# Fitting a nanobody to a MerR-type protein

How does a binder cover an oily patch surrounded by charge? On this HTH merR-type domain-containing protein from Hyphomicrobiales, phenylalanine, leucine and proline side chains lie near loops rich in aspartate and glutamate. Nonpolar groups favor burial, while carboxylates need water or a polar partner.

Here we follow a nanobody through rounds of substitution, each compared with the best design so far, the parent sequence. All structures and outcomes are computational predictions, not measurements.

Target sequence: MSIFNAEFVTGQVLVAADVTNSALQTWIRRNLLVGHKNHEIDMPGSPGIKRKFSFFNVMEIAIAKALVDLGVELADAFKAAALFAHTGDDDRLPSLPFRGVGFTLLCVSGPHSHAVQWKPDVDTVADVRVMLRQPKGWTTLEVMPVFDRVTVTLGYHPSAVVDEAYGED

Starting nanobody: QVQLAETGGGLVQPGGARTLSCAASESIFRFNAIGWYRQAPGKPRELVAEINMSGITNYGDSLKGRFTISRDNAANTVNLQMNNLAPEDTALYYCNARRYRDGERIDYWGQGTQVTVSS

Here is the predicted structure of the unmutated complex.
Amino acid sequence: MSIFNAEFVTGQVLVAADVTNSALQTWIRRNLLVGHKNHEIDMPGSPGIKRKFSFFNVMEIAIAKALVDLGVELADAFKAAALFAHTGDDDRLPSLPFRGVGFTLLCVSGPHSHAVQWKPDVDTVADVRVMLRQPKGWTTLEVMPVFDRVTVTLGYHPSAVVDEAYGED
Amino acid sequence: QVQLAETGGGLVQPGGARTLSCAASESIFRFNAIGWYRQAPGKPRELVAEINMSGITNYGDSLKGRFTISRDNAANTVNLQMNNLAPEDTALYYCNARRYRDGERIDYWGQGTQVTVSS
């Protein structure tokens, strides 16, 4: 089954996103996640009802967790994670790194974020600065370690996921 | 070979409802934003609604609330539910799939299905 059609339960999400159950349940309760609500937590006497998470939900959680660990303010971390996981860019599919050579970096300053395919020999900070509204500095997350952990933990090969998504139509 | 196939067009009474369905090949369905455009005679083609692979929707102006787009991942279909139809909704409705590749937008179009709200 393709990762893009699979559904995951809470226990898989905790390991894949490197997040505690307490943190995840708090984030769900606060409605911080796209497409998830606090109803399951509030349902008295509902044994065995398991939340289902898409790959895009798991990546949102994983990216948000990684940004929080880097000191990004919670609201800003979830805003950036939602954009990365669910919207994508012109050359990048939702939740995926950019195809091809370079580093997939997610750059965040306050409420602004920008994903860039960084090629050390060609790229400068100028475009990042414009996209982040001319900040004095910003946080940079390397997406690939997060993506690799999520995909491997969920039982998939990172390169196979990328090749499936960006493959020829 | 047909990559997008529309069904569900036809004649509808004013105030009526209709659901359009777009069937896509698996690769087109999974990795494209899929949606609907419409074109009335003598008018430019306009966005009705689209839904991306993560389920994020985008609606044309003034159509949200009457029209609902959804995706059925099991059937590889994108459905447009149209409610409270008016003569102004008479148009040829096209399924569209779009993606970007190397910074270039690539579009796939169906042949279209006619929706006519009775005169």
């Amino acid at each position: 089954m393709s990762i893009f059609n699979a559904e995951f339960v809470t226990g898989q999400v905790l390991v894949a996103a490197d997040v505690t159950n307490s943190a995840l349940q708090t984030w769900i309760r606060r409605n911080l996640l796209v497409g998830h609500k606090n109803h399951e937590i509030d349902m008295p006497g509902s044994p065995g009802i398991k939340r289902k998470f898409s790959f895009f939900n798991v990546m949102e959680i994983a990216i948000a967790k990684a940004l929080v660990d880097l000191g990004v303010e919670l609201a800003d971390a979830f805003k950036a994670a939602a954009l990365f996981a669910h919207t994508g860019d012109d050359d990048r599919l939702p939740s995926l790194p950019f195809r091809g050579v370079g580093f997939t970096l997610l750059c965040v300053s306050g409420p602004h974020s920008h994903a860039v395919q960084w090629k050390p020999d060609v790229d400068t900070v100028a475009d990042v600065r414009v996209m982040l509204r001319q900040p004095k500095g910003w946080t940079t997350l390397e997406v690939m370690p997060v993506f690799d952990r999520v995909t491997v933990t969920l039982g998939y090969h990172p390169s196979a996921v990328v090749d499936e998504a960006y493959g020829e139509d | 070979q047909v990559q997008l196939a529309e069904t569900g067009g036809g004649l509808v009474q004013p105030g009526g409802a209709r659901t359009l369905s777009c069937a896509a090949s698996e690769s087109i369905f999974r990795f494209n934003a899929i949606g609907w455009y419409r074109q009335a005679p003598g008018k430019p083609r306009e966005l009705v609604a689209e839904i991306n692979m993560s389920g994020i929707t985008n609606y044309g102006d003034s159509l949200k609330g009457r029209f609902t787009i959804s995706r059925d991942n099991a059937a590889n279909t994108v459905n447009l539910q149209m409610n409270n139809l008016a003569p102004e909704d008479t148009a040829l409705y096209y399924c569209n799939a779009r993606r970007y590749r190397d910074g270039e937008r690539i579009d796939y179009w169906g042949q279209g299905t006619q929706v006519t709200v009775s005169s």

Residues are numbered sequentially along each chain, not by an antibody scheme.

1. Is predicted binding gained or reduced with S54A, in CDR2, where the serine rests against target Phe56 and hydrogen-bonds to target His86? Reduced, sharply. The variant has no reliable pose. Losing the hydroxyl's bond may contribute, but there are no contacts to confirm that. The starting sequence remains the parent.

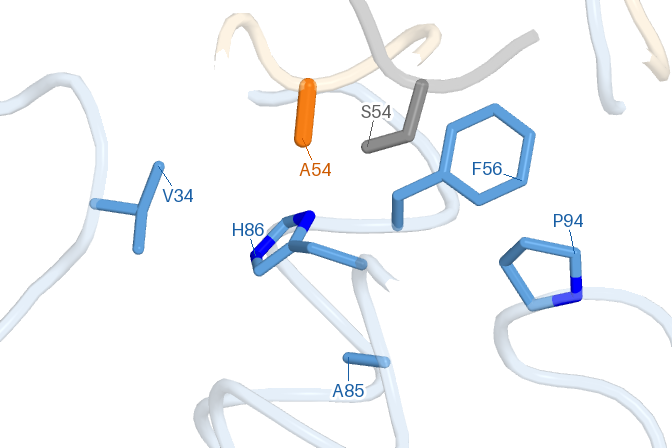
S54A near target Phe56, His86 and Pro94, with the old side chain gray, the new one orange and target residues blue. Dashes in these pictures mark polar contacts in a single prediction; the text counts only contacts that most of the models share.

2. Binder Phe29, in CDR1, has no steady partner. Is modelled binding up, down or flat after F29N? Up. Asn29 settles against target Phe4, and the pose shifts. Framework Asn73 gains a hydrogen bond to target Asn5, while binder Arg30 trades its salt bridge with target Glu164 for a bond to that residue's backbone. Binder Arg30 and Phe31 both leave target Phe4. The smaller, polar side chain may allow better seating, and F29N is carried forward.

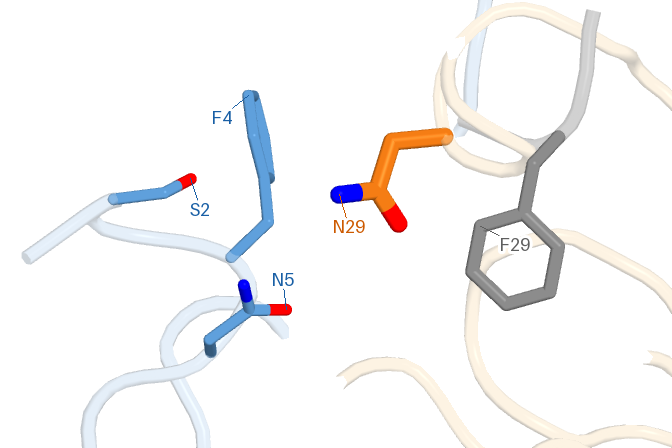
F29N beside target Ser2, Phe4 and Asn5, with the old binder laid onto the new pose.

3. Ile56, in CDR2, leans on target His86. Is I56L predicted to strengthen or weaken binding? Neither; it stays about the same. Leucine only grazes target His86 and Thr87, suggesting some tolerance for looser packing here. The parent keeps isoleucine.

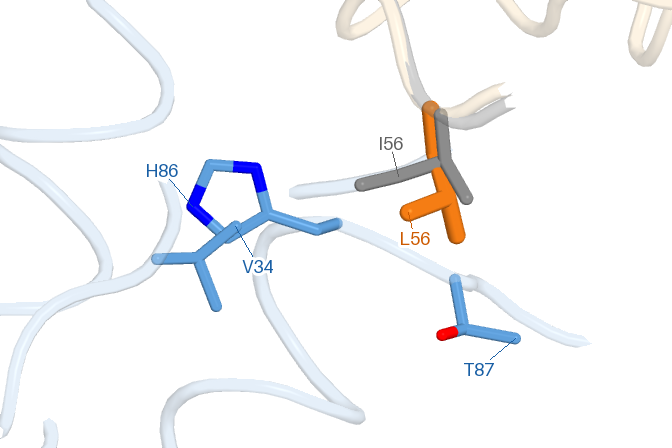
I56L with target Val34, His86 and Thr87.

4. In CDR3, the Gly103 backbone hydrogen-bonds to target Asp91, and Glu104 has no lasting contact. Is computed binding gained or reduced with G103K and E104K? Gained. Lys103 only brushes Asp91 and Lys104 finds no partner, though binder Arg101 gains a bond to the backbone of target Asp169. A more positive loop plausibly suits this acidic surface, but neither substitution can be credited alone. Both join the parent sequence.

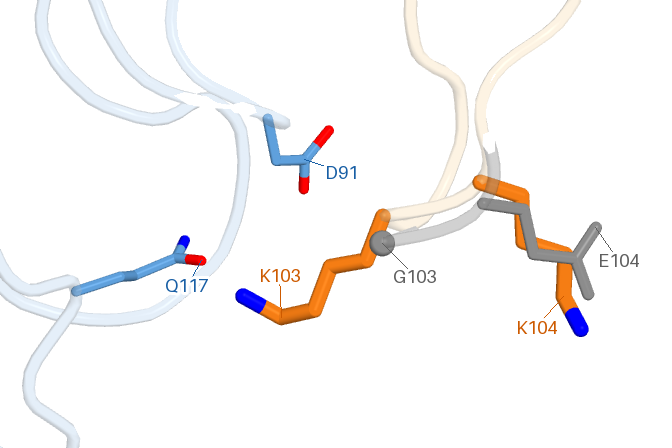
G103K and E104K with target Asp91 and Gln117.

5. Binder Ser54 touches target Phe56 and bonds to the backbone of target His86, while Arg98, in CDR3, makes no steady contact. Up, down or flat: predicted binding after S54A with R98Y? Up. Ala54 nestles against target Phe56, His86 and Pro94, Tyr98 has no stable partner, and binder Arg101 loses its new backbone bond. A methyl group fits these largely nonpolar surroundings, yet the contacts don't explain the contrast with round 1. Tyr98 or the changed parent could be responsible. Both substitutions are kept.

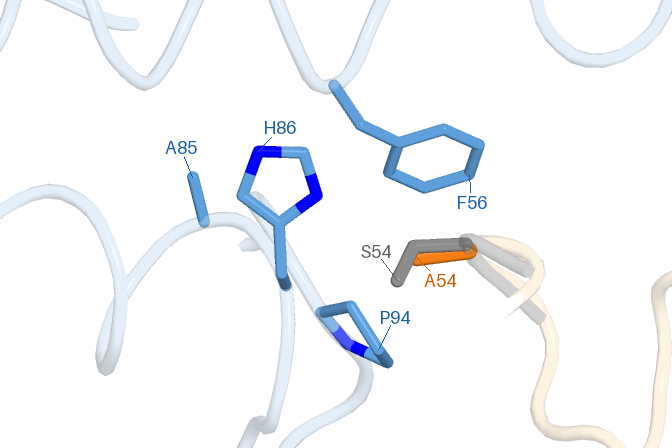
S54A among target Phe56, Ala85, His86 and Pro94.

6. Arg30, in CDR1, hydrogen-bonds to the backbone of target Glu164. Is R30I expected to strengthen or weaken binding? Weaken it, by a wide margin. Isoleucine merely skims target Glu164, Ala165 and Gly167. It offers neither a side-chain donor nor a positive charge, which probably matters along this acidic stretch. Arginine stays.

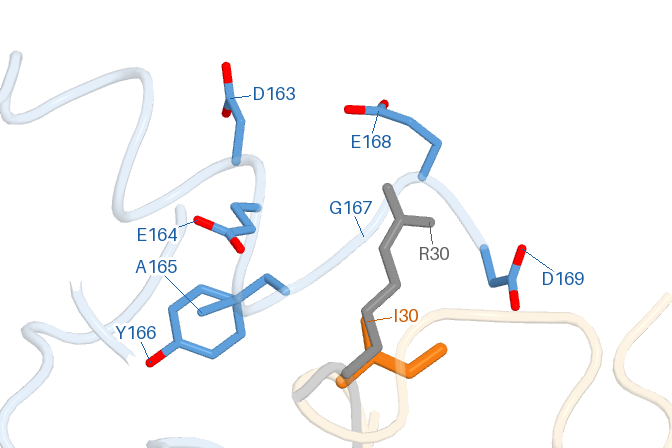
R30I beside the target stretch from Asp163 to Asp169.

7. Asn52, in CDR2, bonds to the backbone of target His86, and Arg101, in CDR3, now forms a salt bridge with target Asp169. Is modelled binding gained or reduced with N52D and R101K? Greatly reduced. The nanobody adopts a different pose, with Asp52 disengaged and Lys101 paired with target Asp90. Aspartate cannot donate asparagine's hydrogen bond and brings negative charge to an acidic site, though the shorter lysine may share the blame. Neither is kept.

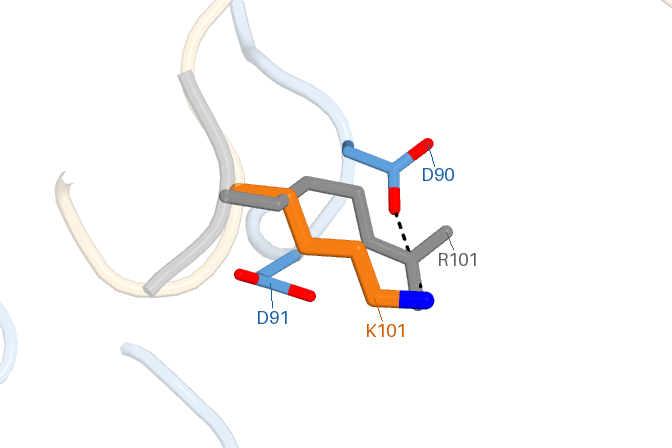
R101K near target Asp90 and Asp91, with the old binder laid onto the new pose.

8. Does predicted binding go up, down or stay flat after R30H and N52K, which replace the side chains bonded to the target backbone at Glu164 and His86? Far down. His30 preserves the Glu164 bond and binder Asn32 gains one to the backbone of target Asp90, but Lys52 makes only glancing contact with target Thr87. The lost His86 bond is a plausible cause, as is the loss of arginine's charge. The parent stands.

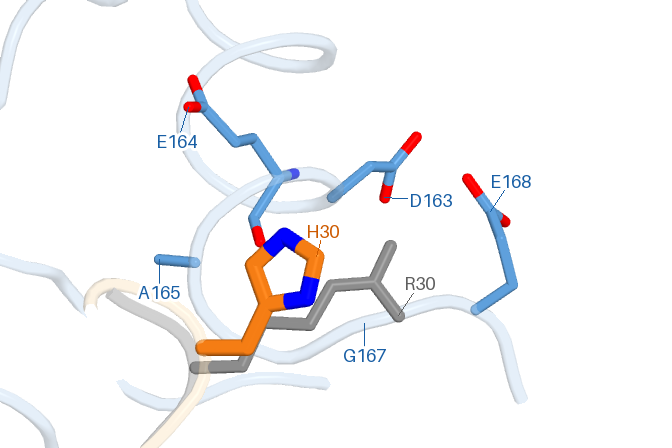
R30H with target Asp163, Glu164, Ala165 and Gly167.

9. In CDR1, Asn29 touches target Phe4 and hydrogen-bonds to target Asn5, while Asn32 lies against target Leu93. Are N29F and N32Q together predicted to strengthen or weaken binding? Neither; it changes little. Phe29 still meets Phe4, but both it and binder Asn73 lack bonds to Asn5. Gln32 keeps the Leu93 contact and bonds to the target backbone at Asp89 and Arg92. Glutamine's extra reach may offset the losses. The parent is unchanged.

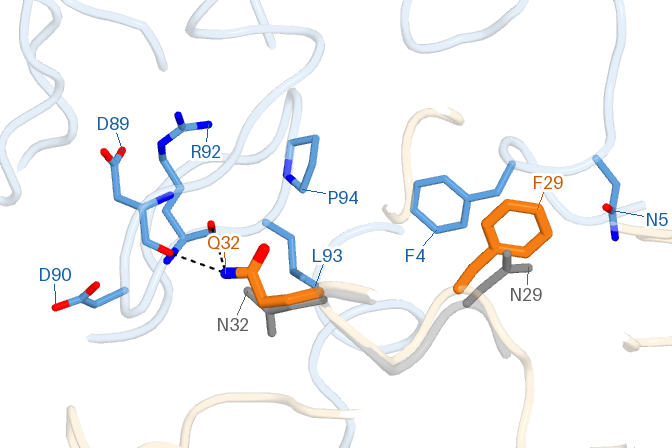
N32Q and N29F with target Phe4, Asn5, Asp89, Arg92 and Leu93.

10. Is computed binding gained or reduced with N32F and I56L, at positions resting on target Leu93 and His86, respectively? Reduced, heavily. Phe32 contacts target Gly88, Leu93 and Pro94, while Leu56 again sits loosely. Since I56L alone is neutral in an earlier parent, suspicion falls on the ring, which may suit the loop's polar backbone poorly despite the added packing. Both are dropped.

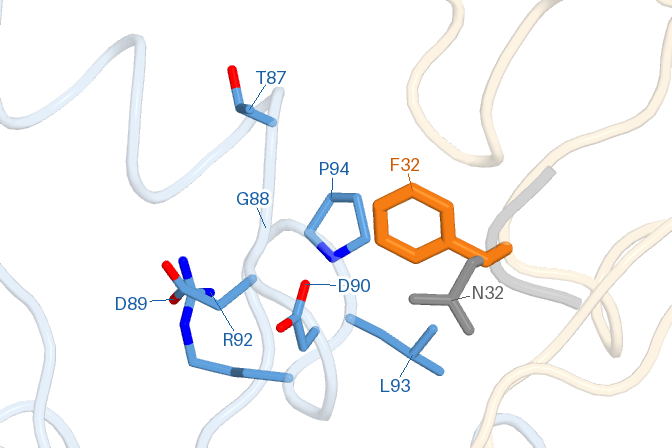
N32F beside target Gly88, Asp89, Leu93 and Pro94.

11. Binder Asn29 engages target Phe4 and Asn5, and in the current parent Lys103 forms a salt bridge with target Asp91. Up, down or flat: expected binding after the reversions N29F and K103G? Steeply down. No dependable pose emerges. Giving up polar contacts in separate loops may be too costly, though their shares cannot be separated. The parent keeps both residues.

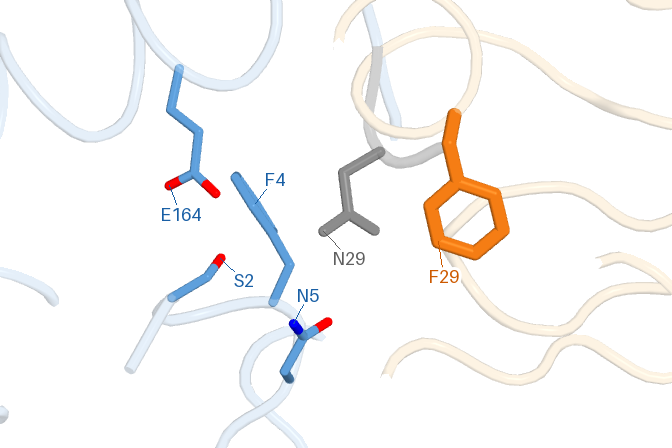
N29F near target Phe4, Asn5 and Glu164, with the variant laid onto the earlier design's pose.

12. Binder Arg30 holds the backbone of target Glu164, while Tyr100, in CDR3, lies across target Asp90 and Asp91 and hydrogen-bonds to the former. Are R30L and Y100N predicted to strengthen or weaken binding? Weaken it considerably. Leu30 touches target Phe4 and Glu164 without a hydrogen bond, and binder Asn29 leaves Phe4. Asn100 bonds to the Asp90 backbone but no longer covers Asp91. Lost charge and lost aromatic surface could both count, and neither substitution is retained.

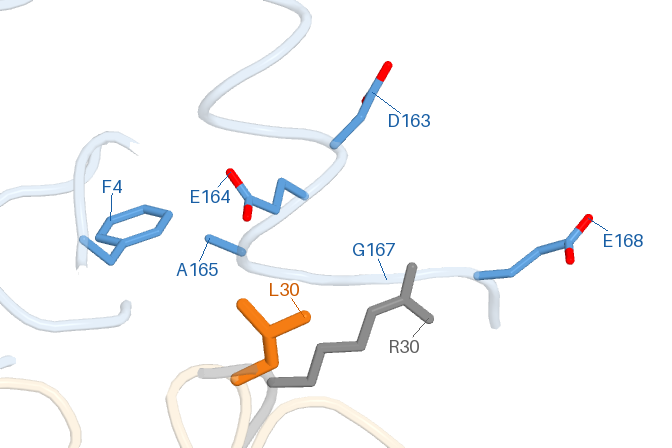
R30L with target Phe4, Glu164, Ala165 and Gly167.

13. Is modelled binding gained or reduced with N32D, where the asparagine rests on target Leu93? Reduced, and by a lot. Asp32 keeps that contact, but binder Lys103 loses its salt bridge to target Asp91. With shape nearly unchanged, repulsion from target Asp89 and Asp90 is the likely reason. Asn32 stays.

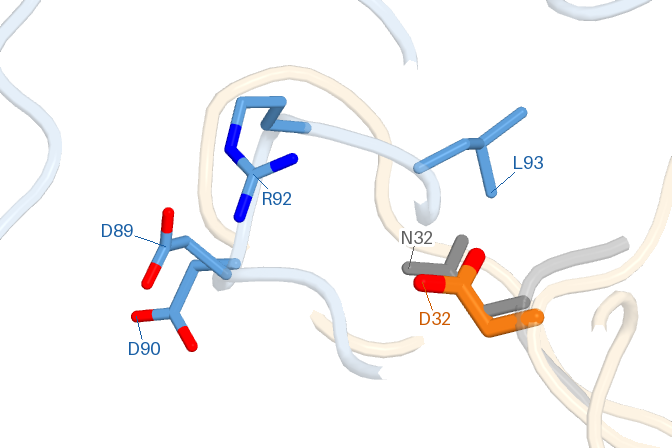
N32D beside target Asp89, Asp90, Arg92 and Leu93.

14. Is predicted binding up, down or flat after N29M, which removes the amide that meets target Phe4 and Asn5? Down. Methionine still touches Phe4 but makes no bond to Asn5, and binder Asn73 stops packing against that target asparagine. Nonpolar contact alone seems an incomplete replacement, so Asn29 remains.

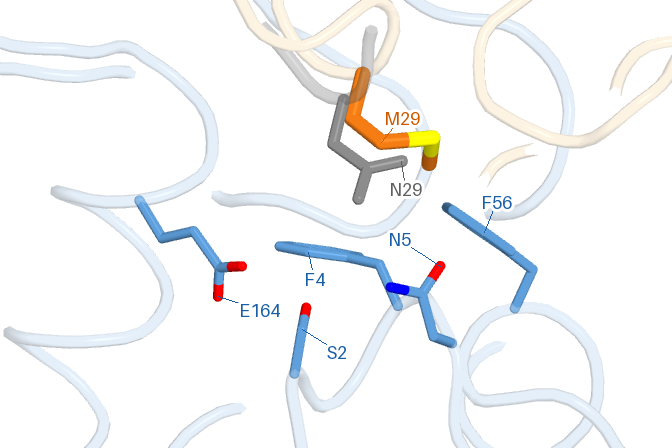
N29M with target Ser2, Phe4, Asn5 and Phe56.

15. Are N29F and I56V expected to strengthen or weaken binding, given that Asn29 meets target Phe4 and Asn5, and Ile56 meets target His86? Weaken it greatly. The pose shifts and neither new residue holds a contact. Binder Phe31 picks up target Phe4 and Ala165, but binder Asn32 and Asn73 lose target Leu93 and Asn5. More bulk at 29 and less reach at 56 may together unseat the nanobody. Neither is adopted.

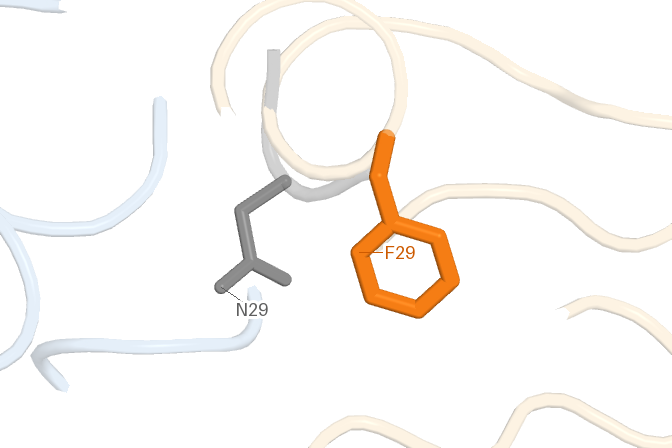
N29F, with the old binder laid onto the new pose and no target residue close enough to draw.

The best design is the parent sequence from round 5, carrying F29N, S54A, R98Y, G103K and E104K. Its predicted binding is far better than the starting nanobody's, with moderate confidence in the modelled interface.

Final nanobody: QVQLAETGGGLVQPGGARTLSCAASESINRFNAIGWYRQAPGKPRELVAEINMAGITNYGDSLKGRFTISRDNAANTVNLQMNNLAPEDTALYYCNAYRYRDKKRIDYWGQGTQVTVSS

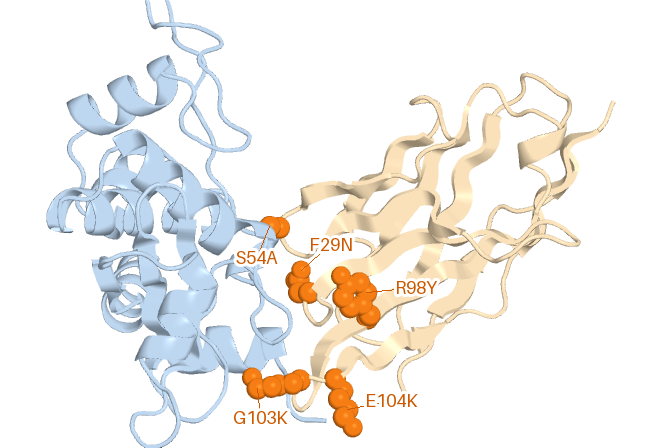
The final complex, with the target pale blue, the binder pale orange and side chains that differ from the start as orange spheres.

So what does this target want? The predictions favor a compact nonpolar center in CDR2. Binder Met53, never varied here, covers target Phe4, Phe56, Leu93 and Pro94, with Ala54 beside it and Ile56 on target His86. Alanine at 54 depends on context, faring well only in the later parent alongside Tyr98.

Around that center, they favor hydrogen-bonding side chains: binder Asn29 and Asn73 for target Asn5, Asn52 and Arg30 for the target backbone at His86 and Glu164, and Tyr100 for target Asp90. Binder position 32 appears to suit a neutral amide. A positive CDR3 complements the acidic loops, pairing Arg101 with target Asp169 and Lys103 with target Asp91.

The predictions argue against an acid at binder position 32 and nonpolar replacements at 29 or 30. Less certainly, because the evidence comes from paired substitutions, they also disfavor an aromatic ring at 32 and either charge at 52.